The target is a DUF2203 domain-containing protein; DUF stands for "domain of unknown function". The chain shown may be one domain of it.

Target sequence: MRSSKDRVLRDSDRSPLAGTGVEVGPGAGVGRSTPLRKTGPVPHTGAVFTLAQARHLVATLQPRIGELIRLRADLAELRADLADGGLSPLGGLAEIKGLEARLHGVVDELHEHDIQVKGIAPVLLDFPGERAGRPVLWCWLEGDTDVRWYHRVECGFAGRRPV

The site combines helices, strands and loops. The helices offer mostly polar and charged residues, including Arg72, Arg79, Glu100, His104 and Asp108. Greasier surface comes from Val107, Val117, Leu124, Leu141, Ala121, Pro122 and Phe157, with Lys38 and Val42 on a loop to one side.

The binder is a 74-residue minibinder with three helices. At the start, helices 1 and 3 make most of the contacts.

Starting binder: SKEERIRERFELNLEFLEYLFGEPSEEQRRRAERFFEEILRNAIEGFSEREILQLMSEFLFNLFYEDEEEEEER

Backbone model:
Amino acid sequence: MRSSKDRVLRDSDRSPLAGTGVEVGPGAGVGRSTPLRKTGPVPHTGAVFTLAQARHLVATLQPRIGELIRLRADLAELRADLADGGLSPLGGLAEIKGLEARLHGVVDELHEHDIQVKGIAPVLLDFPGERAGRPVLWCWLEGDTDVRWYHRVECGFAGRRPV
Amino acid sequence: SKEERIRERFELNLEFLEYLFGEPSEEQRRRAERFFEEILRNAIEGFSEREILQLMSEFLFNLFYEDEEEEEER
Repeated sequence: MRSSKDRVLRDSDRSPLAGTGVEVGPGAGVGRSTPLRKTGPVPHTGAVFTLAQARHLVATLQPRIGELIRLRADLAELRADLADGGLSPLGGLAEIKGLEARLHGVVDELHEHDIQVKGIAPVLLDFPGERAGRPVLWCWLEGDTDVRWYHRVECGFAGRRPV
Repeated sequence: SKEERIRERFELNLEFLEYLFGEPSEEQRRRAERFFEEILRNAIEGFSEREILQLMSEFLFNLFYEDEEEEEER
């Protein structure tokens, strides 16, 4: 009965999920046999950003990132209001679809700049790059003042280092 | 509350991933829900909200990406 509950994340020293059934894989790569060139809706481009290029693009795209955050907030509020069966000043189900379409449009625009959007809550952006001859991802997380972190493609977020 | 903020972001990220990868399979949904429950049970007290949210985003993204690869190979 109790043998599995003591394998929870709290028994792990530093990793939030070490020792659980929950696996956190490398960035674009996944476990045992996953190839990095997997196709899918996330851009799999040959683009390579320098750190300066990633920083410039994040700064240039701040208005669009801000819009993504605002759309996300409106969508969250509308969903909460309607889930309780109530009315919302933001509208109804048609407005949910409209907000989703607008949010997806911003994501698509970021992808057109060869940015990998890894999440929207929080907004997590990865920029393919290279450091010391190795493929890396320059990382920007909502709230960061600048691109200040990177990780090797195969190491995921856990391998994140300051630039 | 911290739990409510994390739940909101979990649900929003799932919708985002449905847009990118299509409707989740029943197994993907169960694993995502189990992951969320384990975060609430095991990580909420020991890690900052920032650490939890970053880990959550990476796990969910890889969950959808990994399952798409499995379908392709087998």

Both the complexes and the verdicts on them come from computer models, not experiments, so whether any of these designs really binds is unknown. Each step applies one or more substitutions to the incumbent, the best design so far.

### Step 1: position 19

What happens when tyrosine 19 to alanine is made in helix 1? The modelled interaction gets much weaker, and the incumbent stays. Tyr19 packs against the target's His104 and Asp108 and hydrogen-bonds to Asp108. With Ala19 the model finds no placement it trusts. Alanine has neither ring nor hydroxyl, which probably explains the loss.

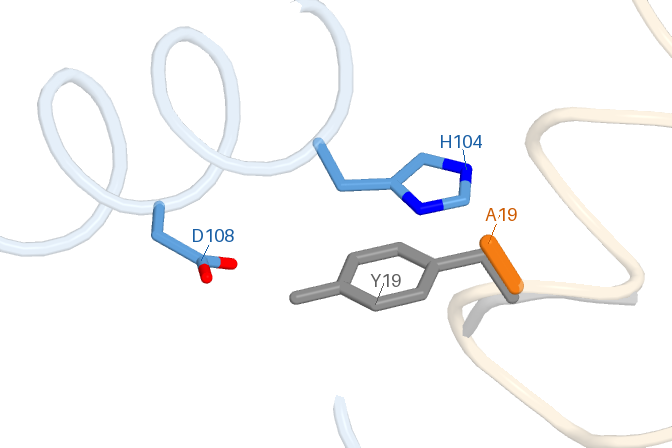
Tyrosine 19 to alanine near target His104 and Asp108, with the old side chain gray, the new one orange and the target blue. The close-ups each come from a single predicted structure, whose polar contacts are dashed; some don't hold up in repeat predictions, and the text doesn't count them.

### Step 2: positions 54 and 65

How does the binder respond to glutamine 54 to leucine plus tyrosine 65 to glutamate, both in helix 3? The modelled interaction gets much stronger, and both substitutions are carried forward. Gln54 touches the target's Leu141 and Phe157; Leu54 keeps both and adds Leu124. Glu65 gives up Tyr65's packing on Lys38 and sits loosely near Thr39 and Gly40. A nonpolar side chain plausibly suits the greasy patch at 54, but the pair is not separated.

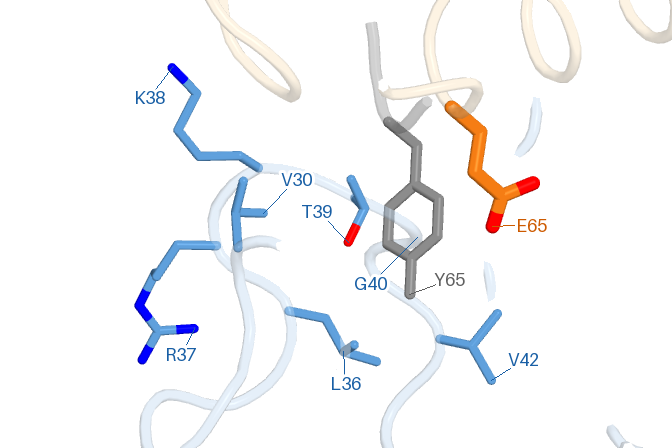
Tyrosine 65 to glutamate, with target residues including Lys38, Thr39 and Gly40.

### Step 3: positions 16, 20 and 61

What do phenylalanine 16 to leucine and leucine 20 to threonine, in helix 1, do alongside phenylalanine 61 to tryptophan in helix 3? Together they make the modelled interaction stronger, and all three join the incumbent. Leu16 keeps Phe16's contacts with Val107, Val117, Gly119 and Ile120. Thr20 keeps His111 but drops Pro41. Trp61 extends Phe61's contact with Lys118 to Pro43, Gln116 and Val117, perhaps because its ring system is larger. The pose also changes, so no single substitution earns the credit.

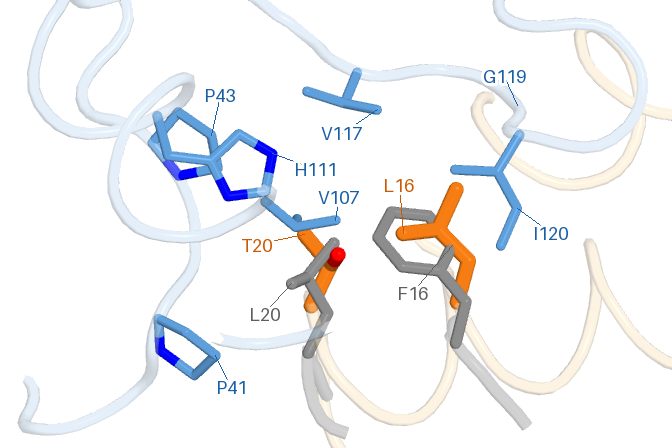
Phenylalanine 16 to leucine and leucine 20 to threonine, with target residues including Val107, His111, Val117 and Ile120.

### Step 4: positions 15, 21 and 47

Can the incumbent take glutamate 15 to arginine and phenylalanine 21 to methionine in helix 1, with phenylalanine 47 to tryptophan in a loop? No: the modelled interaction gets much weaker, and none is kept. Glu15 forms a salt bridge with the target's Arg79, though it also sits near the like-charged Glu100. Arg15 instead faces Arg79 with matching charge, a likely handicap. Met21 loses Phe21's packing on Val42, while position 47 has no steady contact either way. The blame cannot be divided.

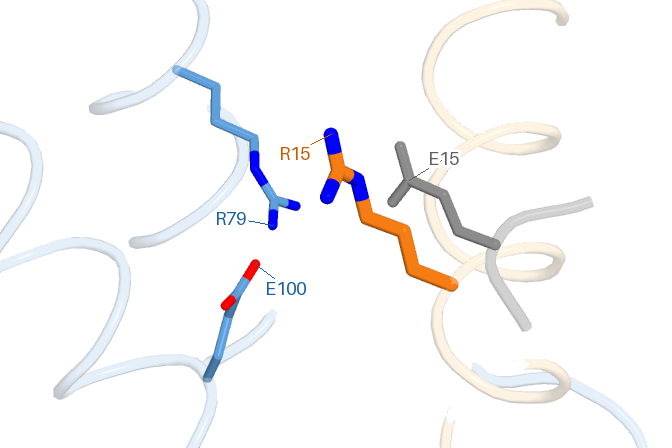
Glutamate 15 to arginine, with target Arg79 and Glu100.

### Step 5: positions 15, 49 and 72

What if glutamate 15 becomes lysine, while glutamate 49 to aspartate and glutamate 72 to aspartate are made in helix 3? The modelled interaction is essentially unchanged, and the incumbent stays. Lys15 has no steady contact, so the salt bridge to Arg79 disappears at little predicted cost. Leaving the neighbourhood of Glu100 may offset that loss. Positions 49 and 72 touch nothing steadily before or after.

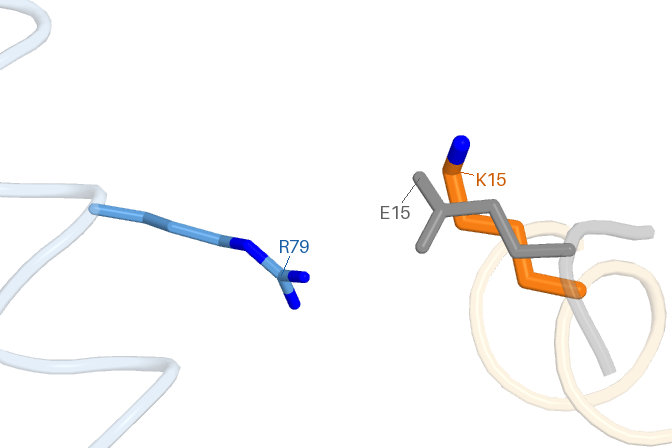
Glutamate 15 to lysine, with target Arg79.

### Step 6: positions 9 and 29

Does arginine 9 to leucine in helix 1, with arginine 29 to lysine in helix 2, help or hurt? The modelled interaction gets weaker, so the incumbent holds. Yet Leu9 packs on the target's Ala121 just as Arg9 does, and position 29 has no steady contact in either version. The contacts do not explain this result.

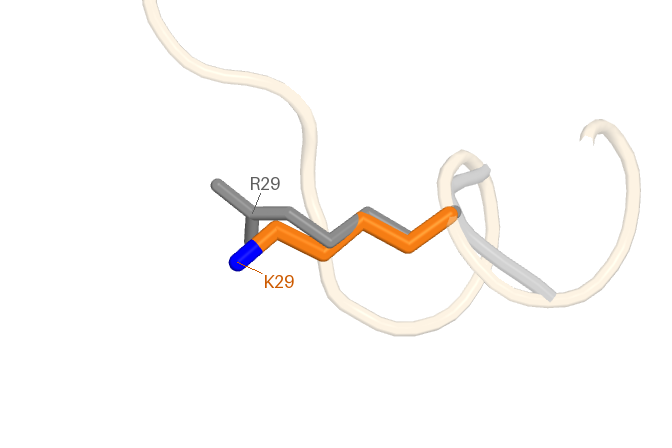
Arginine 29 to lysine, with no target residue close enough to be drawn.

### Step 7: position 49

What does glutamate 49 to aspartate do on its own in helix 3? Very little: the modelled interaction holds level, and the incumbent is kept. Neither side chain touches the target steadily. The pose shifts, bringing Phe35 and Ile39 onto Leu17 and Phe47 onto Pro16, but these extra contacts bring no clear predicted gain. Swapping one acid for another away from the interface is a mild change.

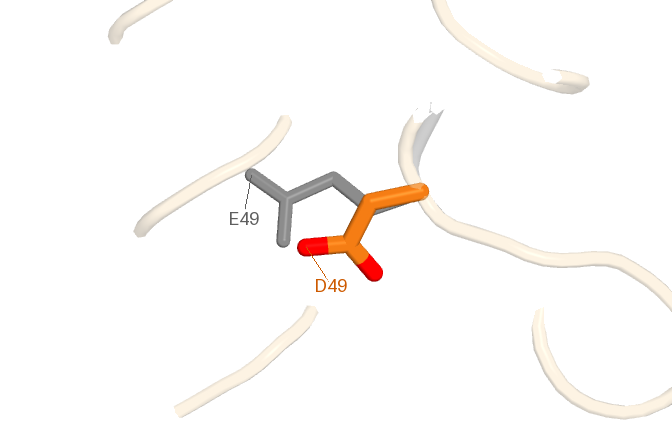
Glutamate 49 to aspartate, with no target residue close enough to be drawn.

### Step 8: position 23

Is glutamate 23 to proline tolerated in its loop? It is: the modelled interaction stays about the same, and Glu23 remains in the incumbent. Neither residue has a steady target contact. Proline is rigid, but a loop can often accommodate it.

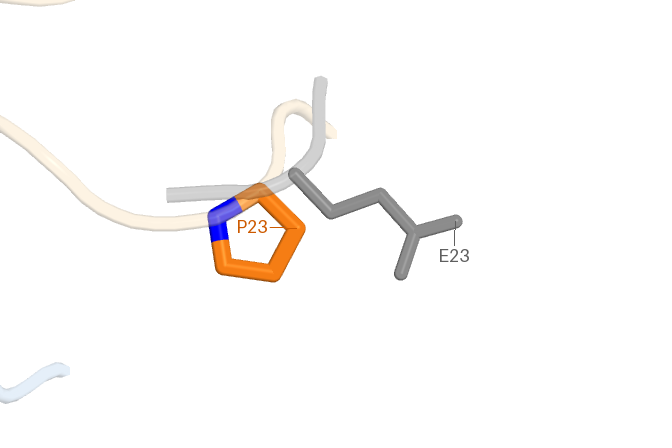
Glutamate 23 to proline, with no target residue close enough to be drawn.

### Step 9: positions 9, 19 and 20

What follows from arginine 9 to glutamate, tyrosine 19 to histidine and threonine 20 to glutamine, all in helix 1? A much weaker modelled interaction, and the incumbent is untouched. Glu9 still packs on Ala121. His19 still reaches His104 and Asp108, and Gln20 adds Pro41, Val107 and a hydrogen bond to His111. Elsewhere, Leu54 loses Pro122. The longer contact list does not account for the drop.

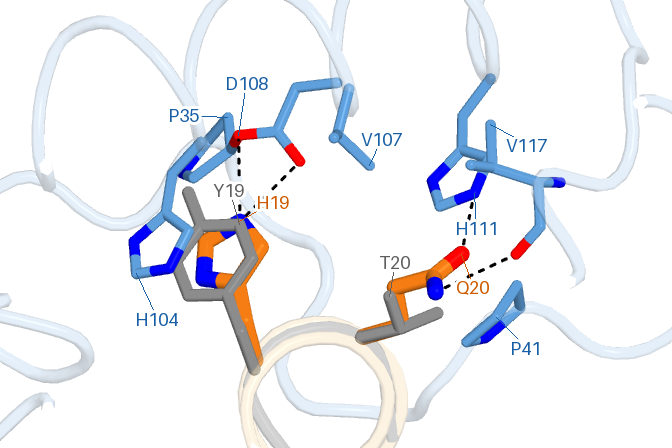
Tyrosine 19 to histidine and threonine 20 to glutamine, with target residues including His104, Asp108 and His111.

### Step 10: positions 13, 54 and 57

Can charge be added through asparagine 13 to arginine in helix 1, with leucine 54 to aspartate and serine 57 to glutamate in helix 3? The modelled interaction becomes much weaker, and all three are dropped. Asn13 hydrogen-bonds to the backbone of Ile120 and Ala121; Leu54 packs on Pro122, Leu124, Leu141 and Phe157; Ser57 grazes Lys118, Gly119 and Leu124. The variant has no trustworthy pose. Charge among greasy residues at 54 is one plausible cause, not an isolated one.

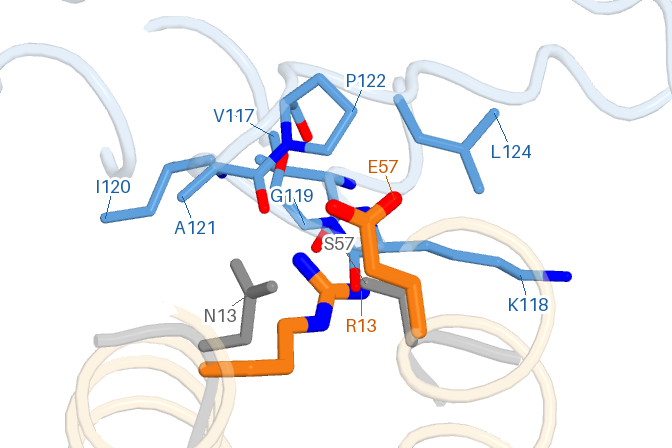
Asparagine 13 to arginine and serine 57 to glutamate, with target residues including Lys118, Ile120, Ala121 and Leu124.

### Step 11: position 56

What does methionine 56 to glycine do in helix 3? The modelled interaction gets stronger, and Gly56 enters the incumbent. Neither residue has a steady contact, and the pose only shifts, so the contacts offer no explanation. The result is notable because glycine usually makes a helix more flexible.

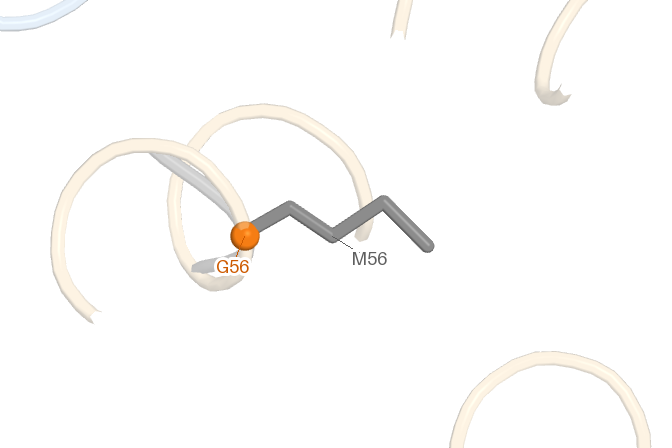
Methionine 56 to glycine, with no target residue close enough to be drawn.

### Step 12: positions 8 and 19

How do glutamate 8 to isoleucine and tyrosine 19 to histidine fare together in helix 1? The modelled interaction barely moves, and the incumbent stays. Glu8 only brushes Ala76, and Ile8 has no steady contact. His19 keeps the packing on His104 and the hydrogen bond to Asp108. Histidine is also aromatic and polar, which may be why it can stand in here.

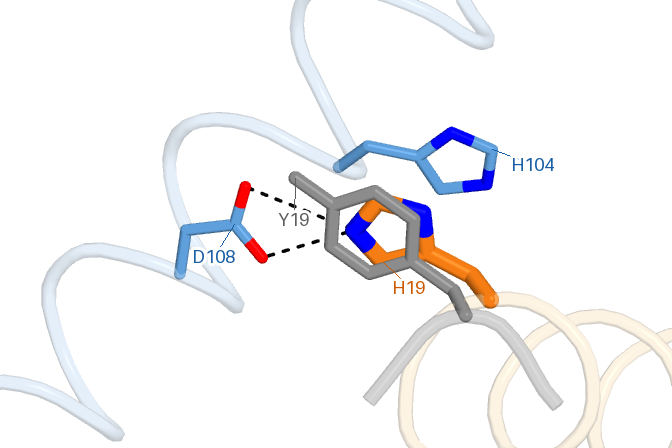
Tyrosine 19 to histidine, with target His104 and Asp108.

### Step 13: positions 21 and 31

What is the effect of phenylalanine 21 to isoleucine in helix 1 with arginine 31 to tyrosine in helix 2? The modelled interaction gets much weaker, and neither is adopted. Phe21 packs on Val42; Ile21 merely grazes Thr39 and Gly40. Tyr31 only skims Gly25, where Arg31 had no steady contact. Trp61 also loses Gln116 and Val117. Isoleucine's smaller, nonaromatic side chain may fill the space near Val42 poorly.

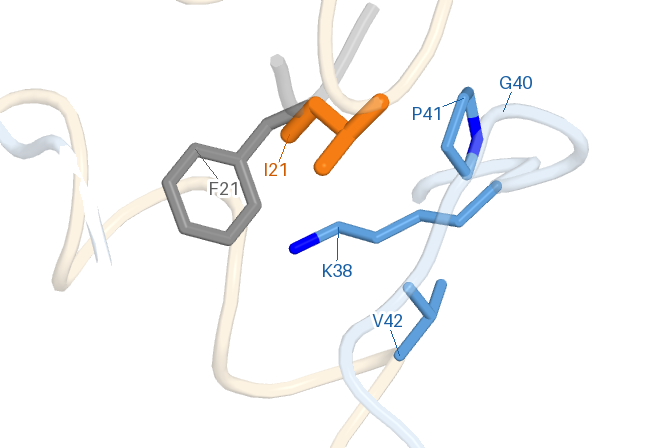
Phenylalanine 21 to isoleucine, with target Lys38, Gly40, Pro41 and Val42.

### Step 14: positions 21, 29 and 35

Does phenylalanine 21 to isoleucine fare differently beside arginine 29 to alanine and phenylalanine 35 to methionine in helix 2? Again the modelled interaction is much weaker, leaving the incumbent in place. Ile21 now packs on Lys38 rather than Val42, and Trp61 again loses Gln116 and Val117. Positions 29 and 35 have no steady contact before or after. Losing the aromatic ring at 21 is a reasonable suspect, though not a proven one.

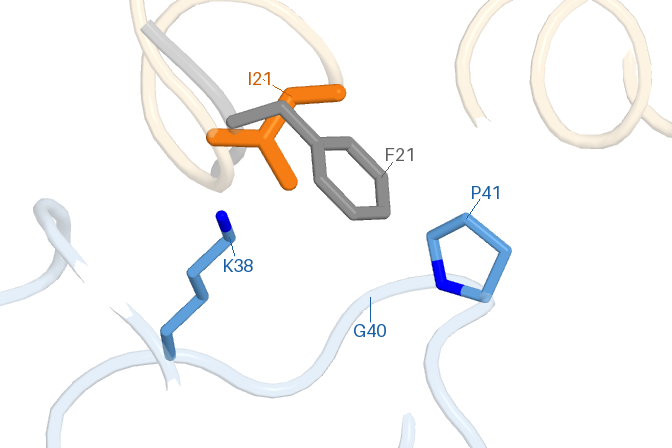
Phenylalanine 21 to isoleucine, with target Lys38, Gly40 and Pro41.

### Step 15: position 21

And if phenylalanine 21 to aspartate is made alone? The modelled interaction gets much weaker, so Phe21 stays. Asp21 has no steady contact, and the packing on Val42 is gone. A small charged group is presumably a poor replacement for a greasy ring beside valine. The pose changes as well, but this time no other substitution shares the blame.

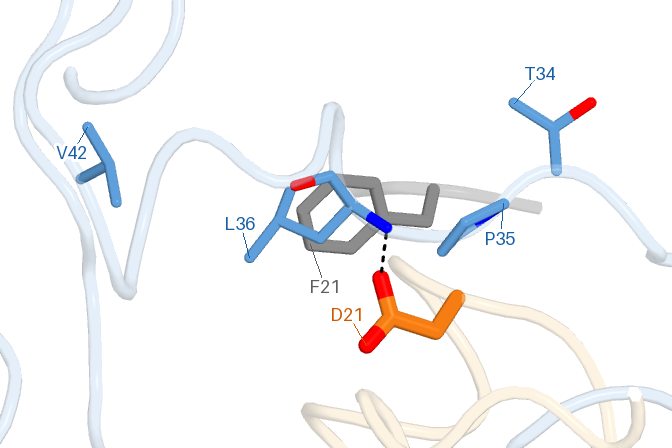
Phenylalanine 21 to aspartate, with target Thr34, Pro35, Leu36 and Val42.

### Step 16: positions 15, 31 and 68

What happens with glutamate 15 to threonine in helix 1, arginine 31 to leucine in helix 2 and glutamate 68 to asparagine in helix 3? The modelled interaction gets weaker, and the incumbent remains. Thr15 is uncharged and only grazes Arg79, so the salt bridge is lost. That may contribute, but the lysine result at 15 argues against making it the whole story. Positions 31 and 68 lack steady contacts throughout.

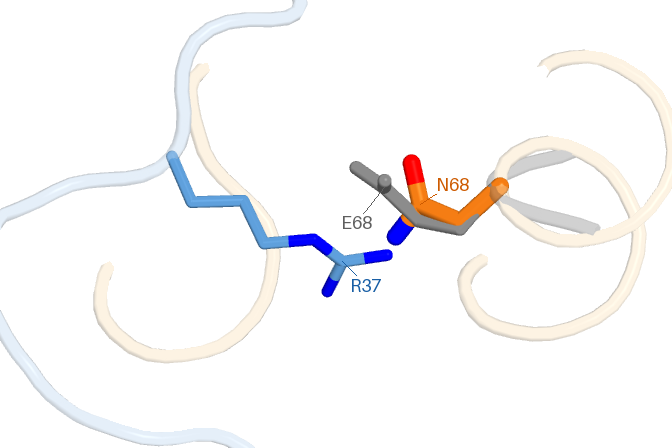
Glutamate 68 to asparagine, with target Arg37.

### Step 17: positions 9, 19 and 58

How does the incumbent take arginine 9 to leucine and tyrosine 19 to lysine in helix 1, plus glutamate 58 to aspartate in helix 3? The modelled interaction is weaker, and all three are set aside. Leu9 keeps Ala121. Lys19 keeps His104 but loses Asp108. Asp58 keeps Gly156 and Phe157 and gains a salt bridge with Lys118, but lies near the like-charged Asp126. Lysine's lack of an aromatic ring may matter at 19, though the three are not separated.

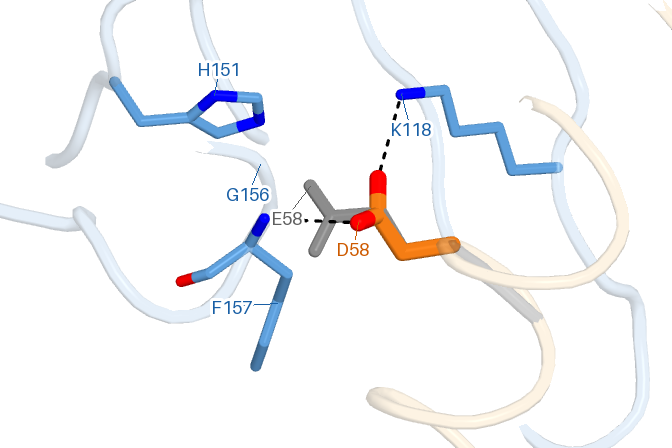
Glutamate 58 to aspartate, with target Lys118, His151, Gly156 and Phe157.

### Step 18: positions 38, 42 and 68

Do glutamate 38 to histidine and asparagine 42 to tyrosine in helix 2, with glutamate 68 to aspartate in helix 3, change the outlook? Hardly: the modelled interaction stays level, and the incumbent is retained. None of these positions has a steady target contact before or after, which fits the small effect, even though the pose differs.

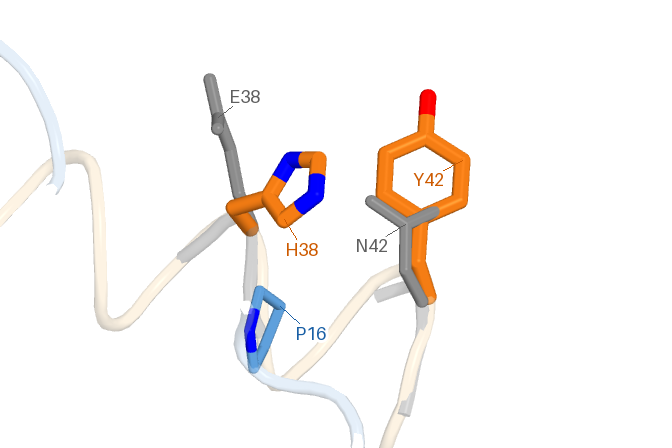
Glutamate 38 to histidine and asparagine 42 to tyrosine, with target Pro16.

### Step 19: positions 3, 57 and 74

What comes of glutamate 3 to glutamine in helix 1, serine 57 to aspartate in helix 3 and arginine 74 to phenylalanine in the end loop? A much weaker modelled interaction, and the incumbent stands. Asp57 still only grazes Lys118 and Gly119; positions 3 and 74 touch nothing steadily. Elsewhere, Asn13 loses Ala121, Leu53 loses Pro122, and Glu58 trades its hydrogen bond to the backbone of Phe157 for a salt bridge with Lys118. Which substitution triggers this is unclear.

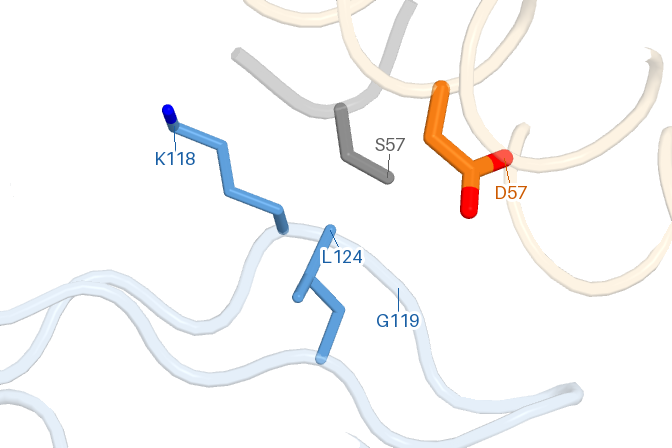
Serine 57 to aspartate, with target Lys118, Gly119 and Leu124.

### The best design and what the target wants

The overall best is the incumbent after step 11, carrying Leu16, Thr20, Leu54, Trp61, Glu65 and Gly56. Its modelled interaction is much stronger than the starting design's.

Final binder: SKEERIRERFELNLELLEYTFGEPSEEQRRRAERFFEEILRNAIEGFSEREILLLGSEFLWNLFEEDEEEEEER

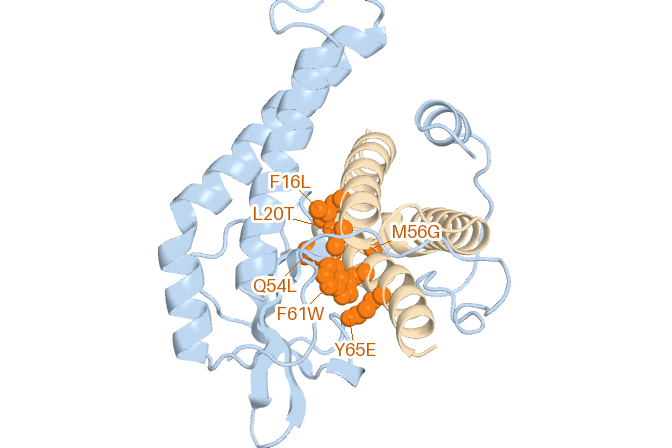
The whole final complex, target pale blue and binder pale orange, with side chains that differ from the start as orange spheres.

The predictions favor a greasy core flanked by aromatic and polar contacts. In helix 3, they favor leucine at 54 against Pro122, Leu124, Leu141 and Phe157, and tryptophan at 61 along Gln116, Val117 and Lys118. In helix 1, leucine at 16 serves the patch around Val107 and Ile120. These three arrived in groups, so their separate worth is uncertain.

Phenylalanine at 21, beside Val42, has the most consistent support: methionine, isoleucine and aspartate all accompany much weaker predictions, and aspartate does so alone. At 19, an aromatic side chain that can also hydrogen-bond suits His104 and Asp108. Alanine alone is much worse; histidine gives mixed results in company.

Glutamate at 15 can pair with Arg79, but lysine's neutral result suggests that the pair is not essential. Retaining Arg9, Asn13, Ser57 and Glu58 is the cautious choice, since their replacements fared worse, though always in groups. Avoid putting charge into the greasy patches. Positions 23 and 49 look tolerant, while the gain from glycine at 56 remains unexplained.